Minibinder design against the antitoxin HicB from Sutterellaceae

Target sequence: MHYRVNLRDLPNGSVEATCPDIPAFFTVQPSRPEALDFVRENLASALQTYRKKHEPIPVTSDRSATCLVYLPVRVQAKIILWNYMLKNRWRLSDLARLLGVTQTQAQRLVDLDRDLASMEAIEDAFRAIGGAFSLSEKNPGAR

Starting binder sequence: QKISKELAALEAKLKSFSLEELVEEAHKANKRFFKFLKKSSDGGGDDDFDEEEFELMQEELDIIRRIIREKAQ

Predicted structure:
Amino acid sequence: MHYRVNLRDLPNGSVEATCPDIPAFFTVQPSRPEALDFVRENLASALQTYRKKHEPIPVTSDRSATCLVYLPVRVQAKIILWNYMLKNRWRLSDLARLLGVTQTQAQRLVDLDRDLASMEAIEDAFRAIGGAFSLSEKNPGAR
Amino acid sequence: QKISKELAALEAKLKSFSLEELVEEAHKANKRFFKFLKKSSDGGGDDDFDEEEFELMQEELDIIRRIIREKAQ
């Protein structure tokens, strides 16, 4: 799972970064590396706004962009879990009840900004509601 | 209608800015926006999320981005 980043050089020498998959997300930084660092640092927070609005977090297979950014696998798992819950009408309260945990503990399973849920906990939660993760490595020649 | 007037006033103001001034405004707006987003996560999860303020900030950022692109042509 990746996110697209378009970089554009501005006349004053700075660089604009935009994300086609997240229309409101942009930054202007002094250089391409600084623009990418800003994206890497803030992308999860931008994606979390979809969850907070009770909407699907955008995902794409489209690779047409200046570059691709990959989130940590644990964050990718949370995105998958949330989108599956939303599609199948699982509320966080239902998940908490099924797992025998507090609603706060259940929220940690889908909170993209907080690193308080293990991969094991996320996987167990997904399995409990009928899901299964499959991991693949990036193929040689992928961008 | 008050929000529409405020956004129109912001756009009119920013159209008078140079590209350098607009880049500085984008910097300030980015800092405020991501501070807002991260505070919502730190402060107690989803119940602290002010969707109306979020939408306003998104519209303000979109205005800044659009005008930067106009001036960069």
């Amino acid at each position: 799972m990746h996110y697209r980043v378009n970089l554009r050089d501005l006349p004053n020498g700075s660089v604009e970064a935009t994300c086609p998959d997240i229309p409101a997300f942009f930054t202007v930084q002094p250089s391409r590396p600084e623009a990418l660092d800003f994206v890497r640092e803030n992308l999860a927070s931008a994606l979390q706004t979809y969850r907070k609005k009770h909407e699907p977090i955008p995902v794409t297979s489209d690779r047409s962009a200046t570059c691709l950014v990959y989130l940590p696998v644990r964050v990718q798992a949370k995105i998958i879990l949330w989108n599956y819950m939303l599609k199948n009408r699982w509320r966080l309260s239902d998940l908490a009840r099924l797992l025998g945990v507090t609603q706060t503990q259940a929220q940690r399973l889908v909170d993209l900004d907080r690193d308080l849920a293990s991969m094991e906990a996320i996987e167990d939660a997904f399995r409990a509601i009928g899901g299964a993760f499959s991991l693949s490595e990036k193929n040689p020649g992928a961008r | 209608q008050k929000i529409s007037k405020e956004l129109a006033a912001l756009e009119a103001k920013l159209k008078s800015f140079s590209l350098e001034e607009l880049v500085e405004e984008a910097h300030k707006a980015n800092k405020r926006f991501f501070k807002f987003l991260k505070k919502s996560s730190d402060g107690g999860g989803d119940d602290d999320f002010d969707e109306e303020e979020f939408e306003l900030m998104q519209e303000e950022l979109d205005i800044i981005r659009r005008i930067i692109r106009e001036k960069a042509q």

Every structure and binding outcome described here is a computational prediction, not a measurement.

Mutant 1. S41D/G45A leaves predicted affinity about unchanged. Binder S41, in helix 2, only grazes target R114, whereas D41 hydrogen-bonds to it through the backbone. Loop position 45 stays at the fringe of target Q107. Binder S40 and G44 gain hydrogen bonds to target K52 and Q107, to no net benefit, and the starting design remains the template.

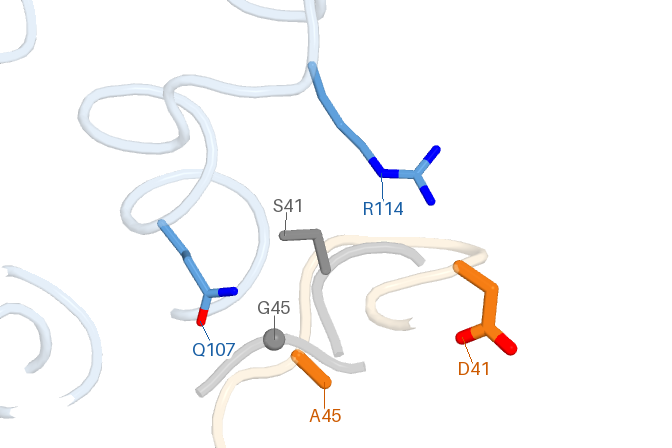
S41D/G45A near target Q107 and R114, with the old binder laid onto the new pose, old side chains in gray, new ones in orange and target residues in blue. Throughout, dashed lines are the polar contacts of just the one model drawn; the description keeps to bonds found in a majority of the models.

Mutant 2. D46L scores level with the template and is not kept. The loop aspartate forms a salt bridge with target R51, while leucine merely brushes target Q107. The bridge appears dispensable, perhaps because a charge pair on a flexible loop competes with water.

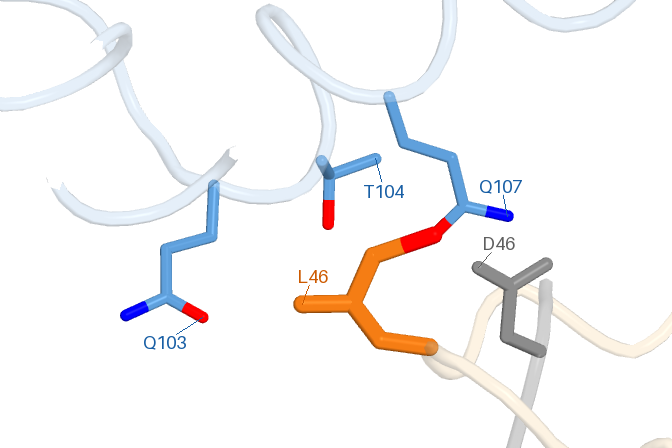
D46L near target Q103, T104 and Q107, with the old binder laid onto the new pose.

Mutant 3. G45L/E55T has no clear effect on the predicted stability of the complex. L45 packs against target T104, and the neighboring binder G44 and D46 gain backbone hydrogen bonds to target Q107. In helix 3, T55 gives up the glutamate's salt bridge with target K53. These changes may cancel, or may all matter little. The template stands.

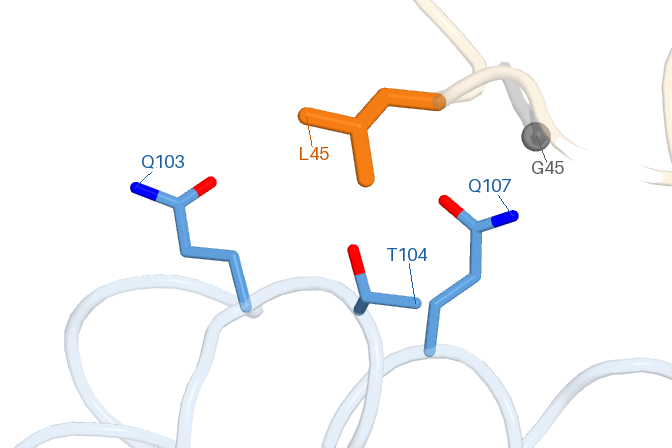
G45L with target Q103, T104 and Q107.

Mutant 4. With E20H, predicted affinity holds steady. Binder E20, in helix 2, lies just within reach of target N12, and histidine makes no lasting contact. There seems to be little to lose here, and the edit is dropped.

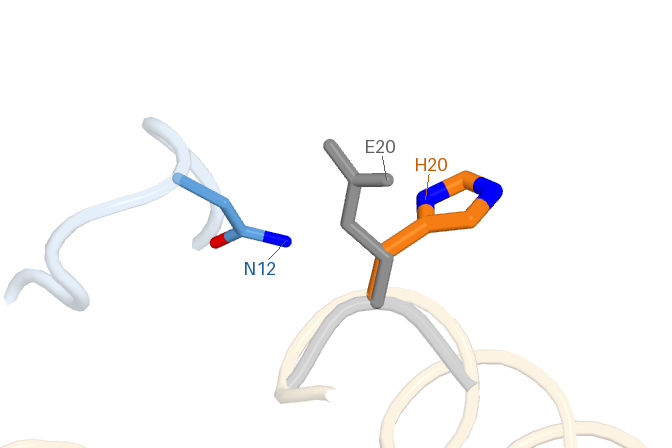
E20H with target N12.

Mutant 5. F34K is about equal to the template by the score. The phenylalanine, in helix 2, packs against target F25, F38, N42, S45 and A46; lysine retains only F38 and N42, presumably through its aliphatic stem. Binder L37 loses target T49, and binder R65 loses its hydrogen bond to the target P23 backbone. New contacts from binder S40 to target K52 and binder F49 to target T49 may compensate, but the contacts do not fully explain this tolerance. F34 stays.

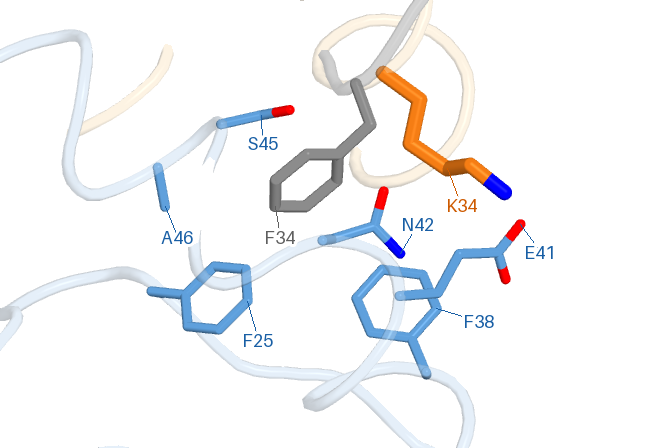
F34K with target F25, F38, E41, N42, S45 and A46.

Mutant 6. E55D is predicted neither to stabilize nor to destabilize the complex. The shorter acid still forms the salt bridge with target K53, so the interface sees much the same chemistry. The template keeps E55.

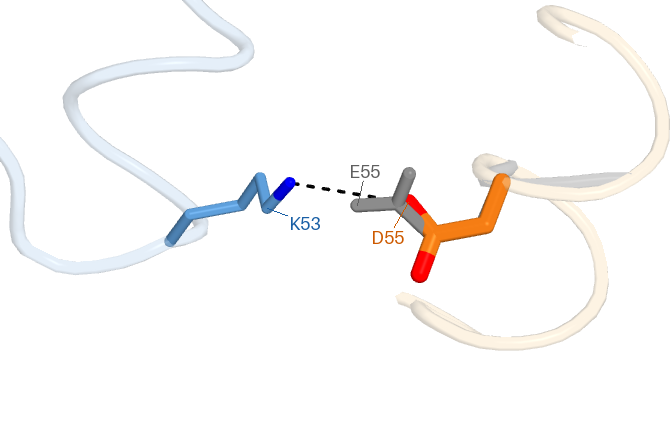
E55D with target K53.

Mutant 7. F49D/L61V is predicted to destabilize the complex. The loop phenylalanine rests against target K52, whereas aspartate finds no stable partner despite its complementary charge. V61, in helix 3, still packs on target F26, with a smaller side chain. Binder S41 gains a hydrogen bond to target D111, but the binder's D46 and E51 disengage from target R51 and K53. Reduced hydrophobic packing is a plausible cause, though neither edit can be singled out. Both are discarded.

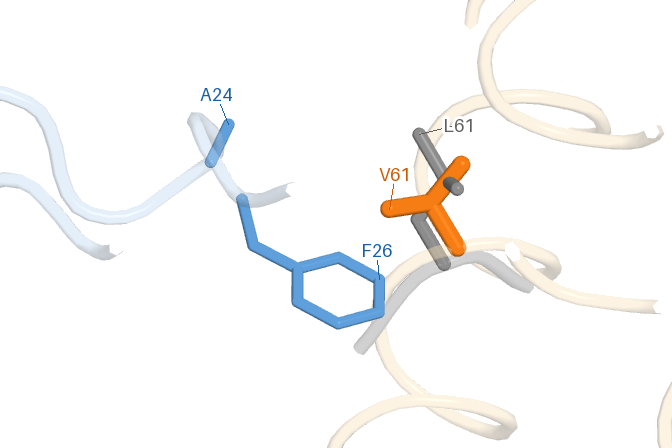
L61V with target A24 and F26.

Mutant 8. Predicted affinity rises with F34Y. Tyrosine packs against the same target residues as phenylalanine: F25, F38, N42, S45 and A46. Elsewhere, binder E51 leaves target K53 and binder I68 leaves target L10. No new hydrogen bond explains the gain. Since lysine is also tolerated, this partly polar site may suit a side chain with a nonpolar body and a polar tip. This mutant becomes the template.

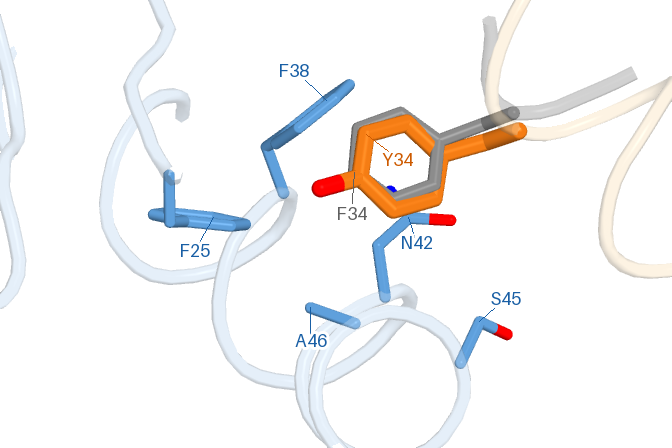
F34Y with target F25, F38, N42, S45 and A46.

Mutant 9. L19A makes predicted affinity fall sharply. Binder L19, in helix 2, packs against P11 and N12 in a target loop, and alanine is too short to maintain either contact. Binder A26 also loses target F26. The leucine probably anchors this end of the helix, and it stays in the template.

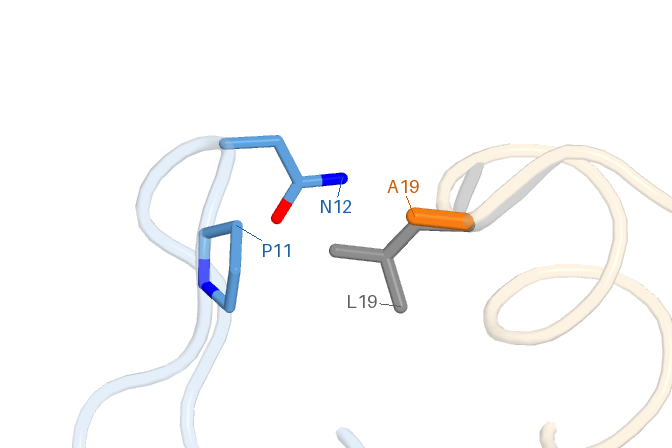
L19A with target P11 and N12.

Mutant 10. L19M/V23Q is inferior to the template by the score. Methionine only skims target P11. Q23, a turn along helix 2, preserves valine's packing on target V28 and adds hydrogen bonds to target N12 and S14, while binder I68 regains target L10. As with alanine, weaker packing at position 19 may be responsible, but a cost from glutamine cannot be excluded. Neither edit is kept.

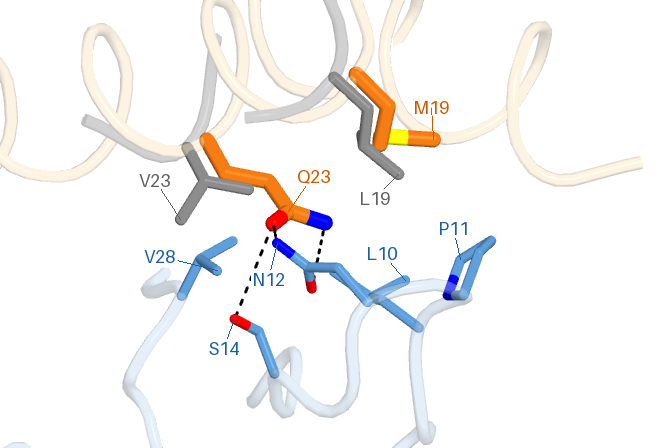
L19M/V23Q with target L10, P11, N12, S14 and V28.

Mutant 11. N30H/R65V is predicted to destabilize the complex severely. In helix 2, H30 retains the asparagine's hydrogen bond to the target F26 backbone and its packing on target T27 and F38, but loses the hydrogen bond to T27. In helix 3, V65 still packs on target F26 but cannot replace arginine's hydrogen bond to the target P23 backbone. The lost polar contacts may explain the drop, although the P23 bond also disappears in mutant 5 without a net penalty. The edits' separate effects are unknown, and the template is unchanged.

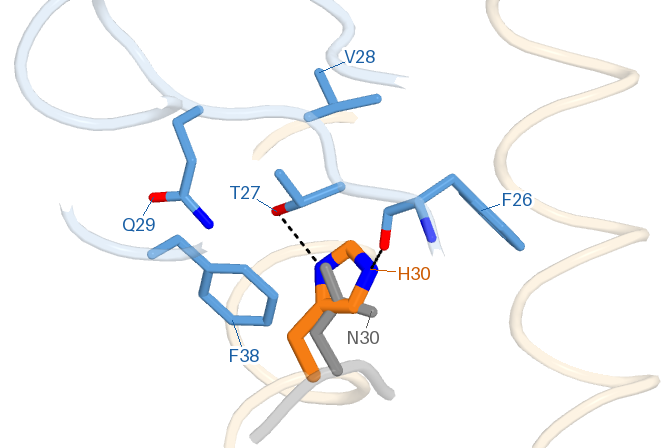
N30H with target F26, T27, V28, Q29 and F38.

Mutant 12. E20D/H27M is superior by the score. D20 hydrogen-bonds to target N12, which glutamate only approached. Further along helix 2, the template's H27 has marginal contact with target V28 and Q29, whereas the flexible, nonpolar methionine packs against Q29 and P30. Binder V23 gains target S14, while binder A26 and Q58 lose target F26 and A24. A closer fit along this stretch of helix probably helps, but the credit cannot be divided. Both edits join Y34 in the new template.

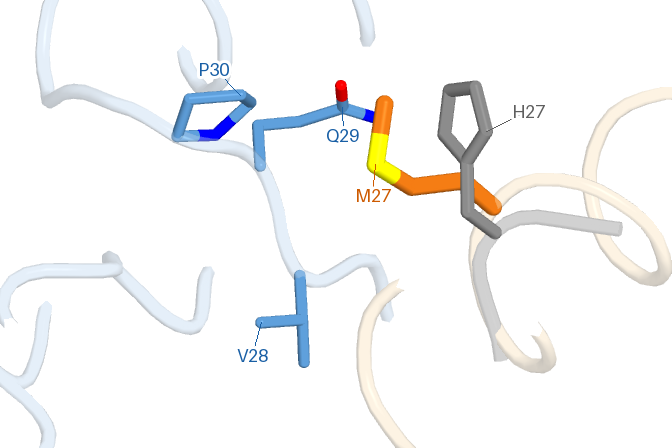
H27M with target V28, Q29 and P30.

Mutant 13. Predicted affinity falls with Q58W. Binder Q58, in helix 3, hardly reaches target A24; tryptophan packs against it, and binder E51 regains target K53. These added contacts do not explain the loss. The bulky ring may be awkward to accommodate, and Q58 is retained.

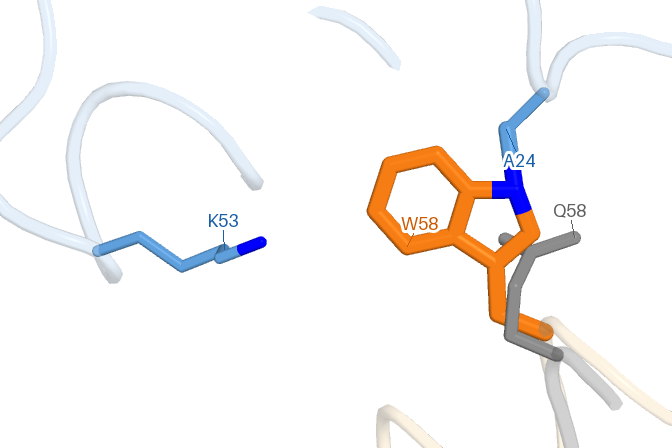
Q58W with target A24 and K53.

Mutant 14. S40A makes no appreciable difference to predicted affinity. Serine and alanine both sit at the edge of target K52, suggesting that the hydroxyl at this helix 2 position contributes little. The template keeps serine.

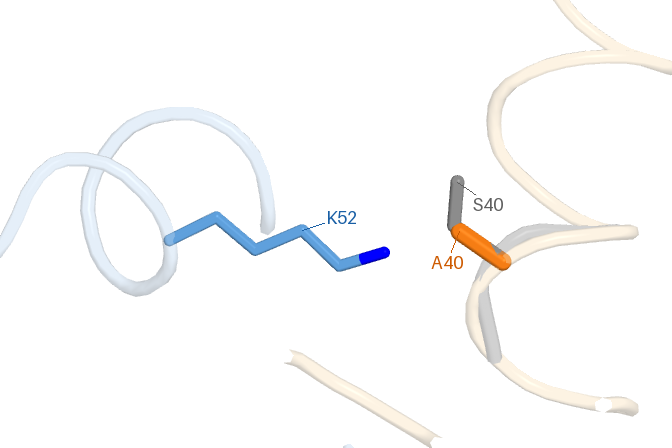
S40A with target K52.

Mutant 15. D42A ties with the template by the score. At the end of helix 2, D42 makes a salt bridge and a backbone hydrogen bond with target R114, and alanine maintains neither. Like the D46 bridge, this pairing appears to add little. The edit is not adopted.

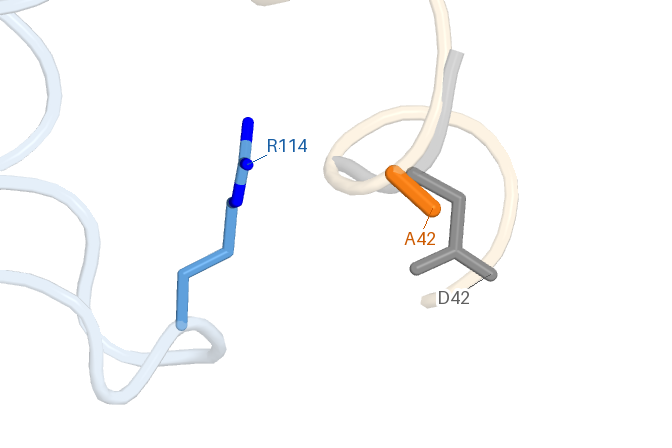
D42A with target R114.

Mutant 16. A9E leaves the predicted stability of the complex essentially as it was. Neither residue at this helix 1 position has a persistent target contact, which probably explains the indifference. A9 stays.

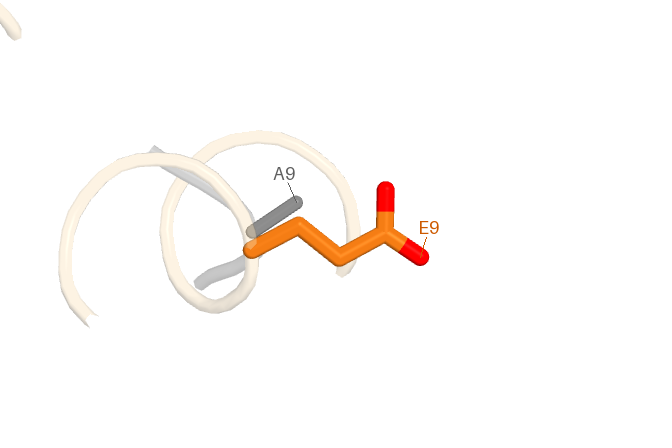
A9E, with no target residue close enough to be drawn.

The best design is mutant 12, which carries E20D/H27M/F34Y. It is far superior to the starting design by the score, and its interface is predicted with confidence.

Final binder sequence: QKISKELAALEAKLKSFSLDELVEEAMKANKRFYKFLKKSSDGGGDDDFDEEEFELMQEELDIIRRIIREKAQ

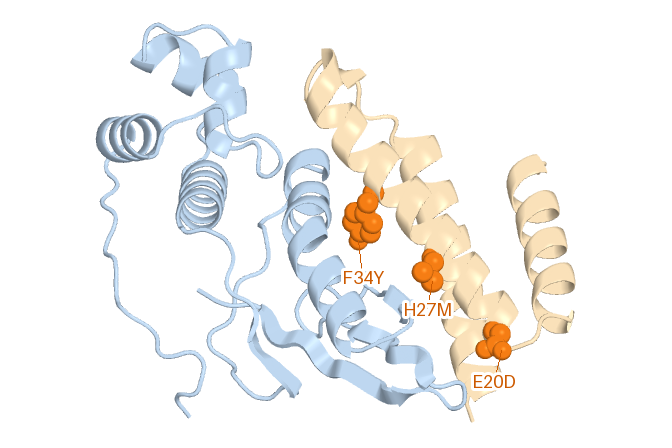
The final complex, with the target in pale blue, the binder in pale orange and the side chains that differ from the start as orange spheres.

The predictions favor a binder whose helix 2 fits closely along the target. Binder position 19 has the clearest requirement, a leucine against target P11 and N12. Tyrosine is the best residue tried at binder position 34, beside target F25 and F38. A short acid at 20, bonded to target N12, and methionine at 27, against target Q29 and P30, are favored as a pair. Between them, binder V23 covers target S14 and V28.

The predictions also favor keeping the binder's N30, which hydrogen-bonds to target F26 and T27, and R65, which bonds to the target P23 backbone. The same holds for the hydrophobic F49 and L61, against target K52 and F26. The evidence for these positions comes from paired edits, so their individual importance is uncertain.

Changes to avoid are shrinking binder L19, placing tryptophan at 58, and the combinations L19M/V23Q, N30H/R65V and F49D/L61V. The salt bridges from binder positions 42, 46 and 55 appear optional, and the edits tried at 9, 40, 41 and 45 bring no predicted gain. For this target, well-fitted side chains on helix 2 look more valuable than extra contacts at the margins.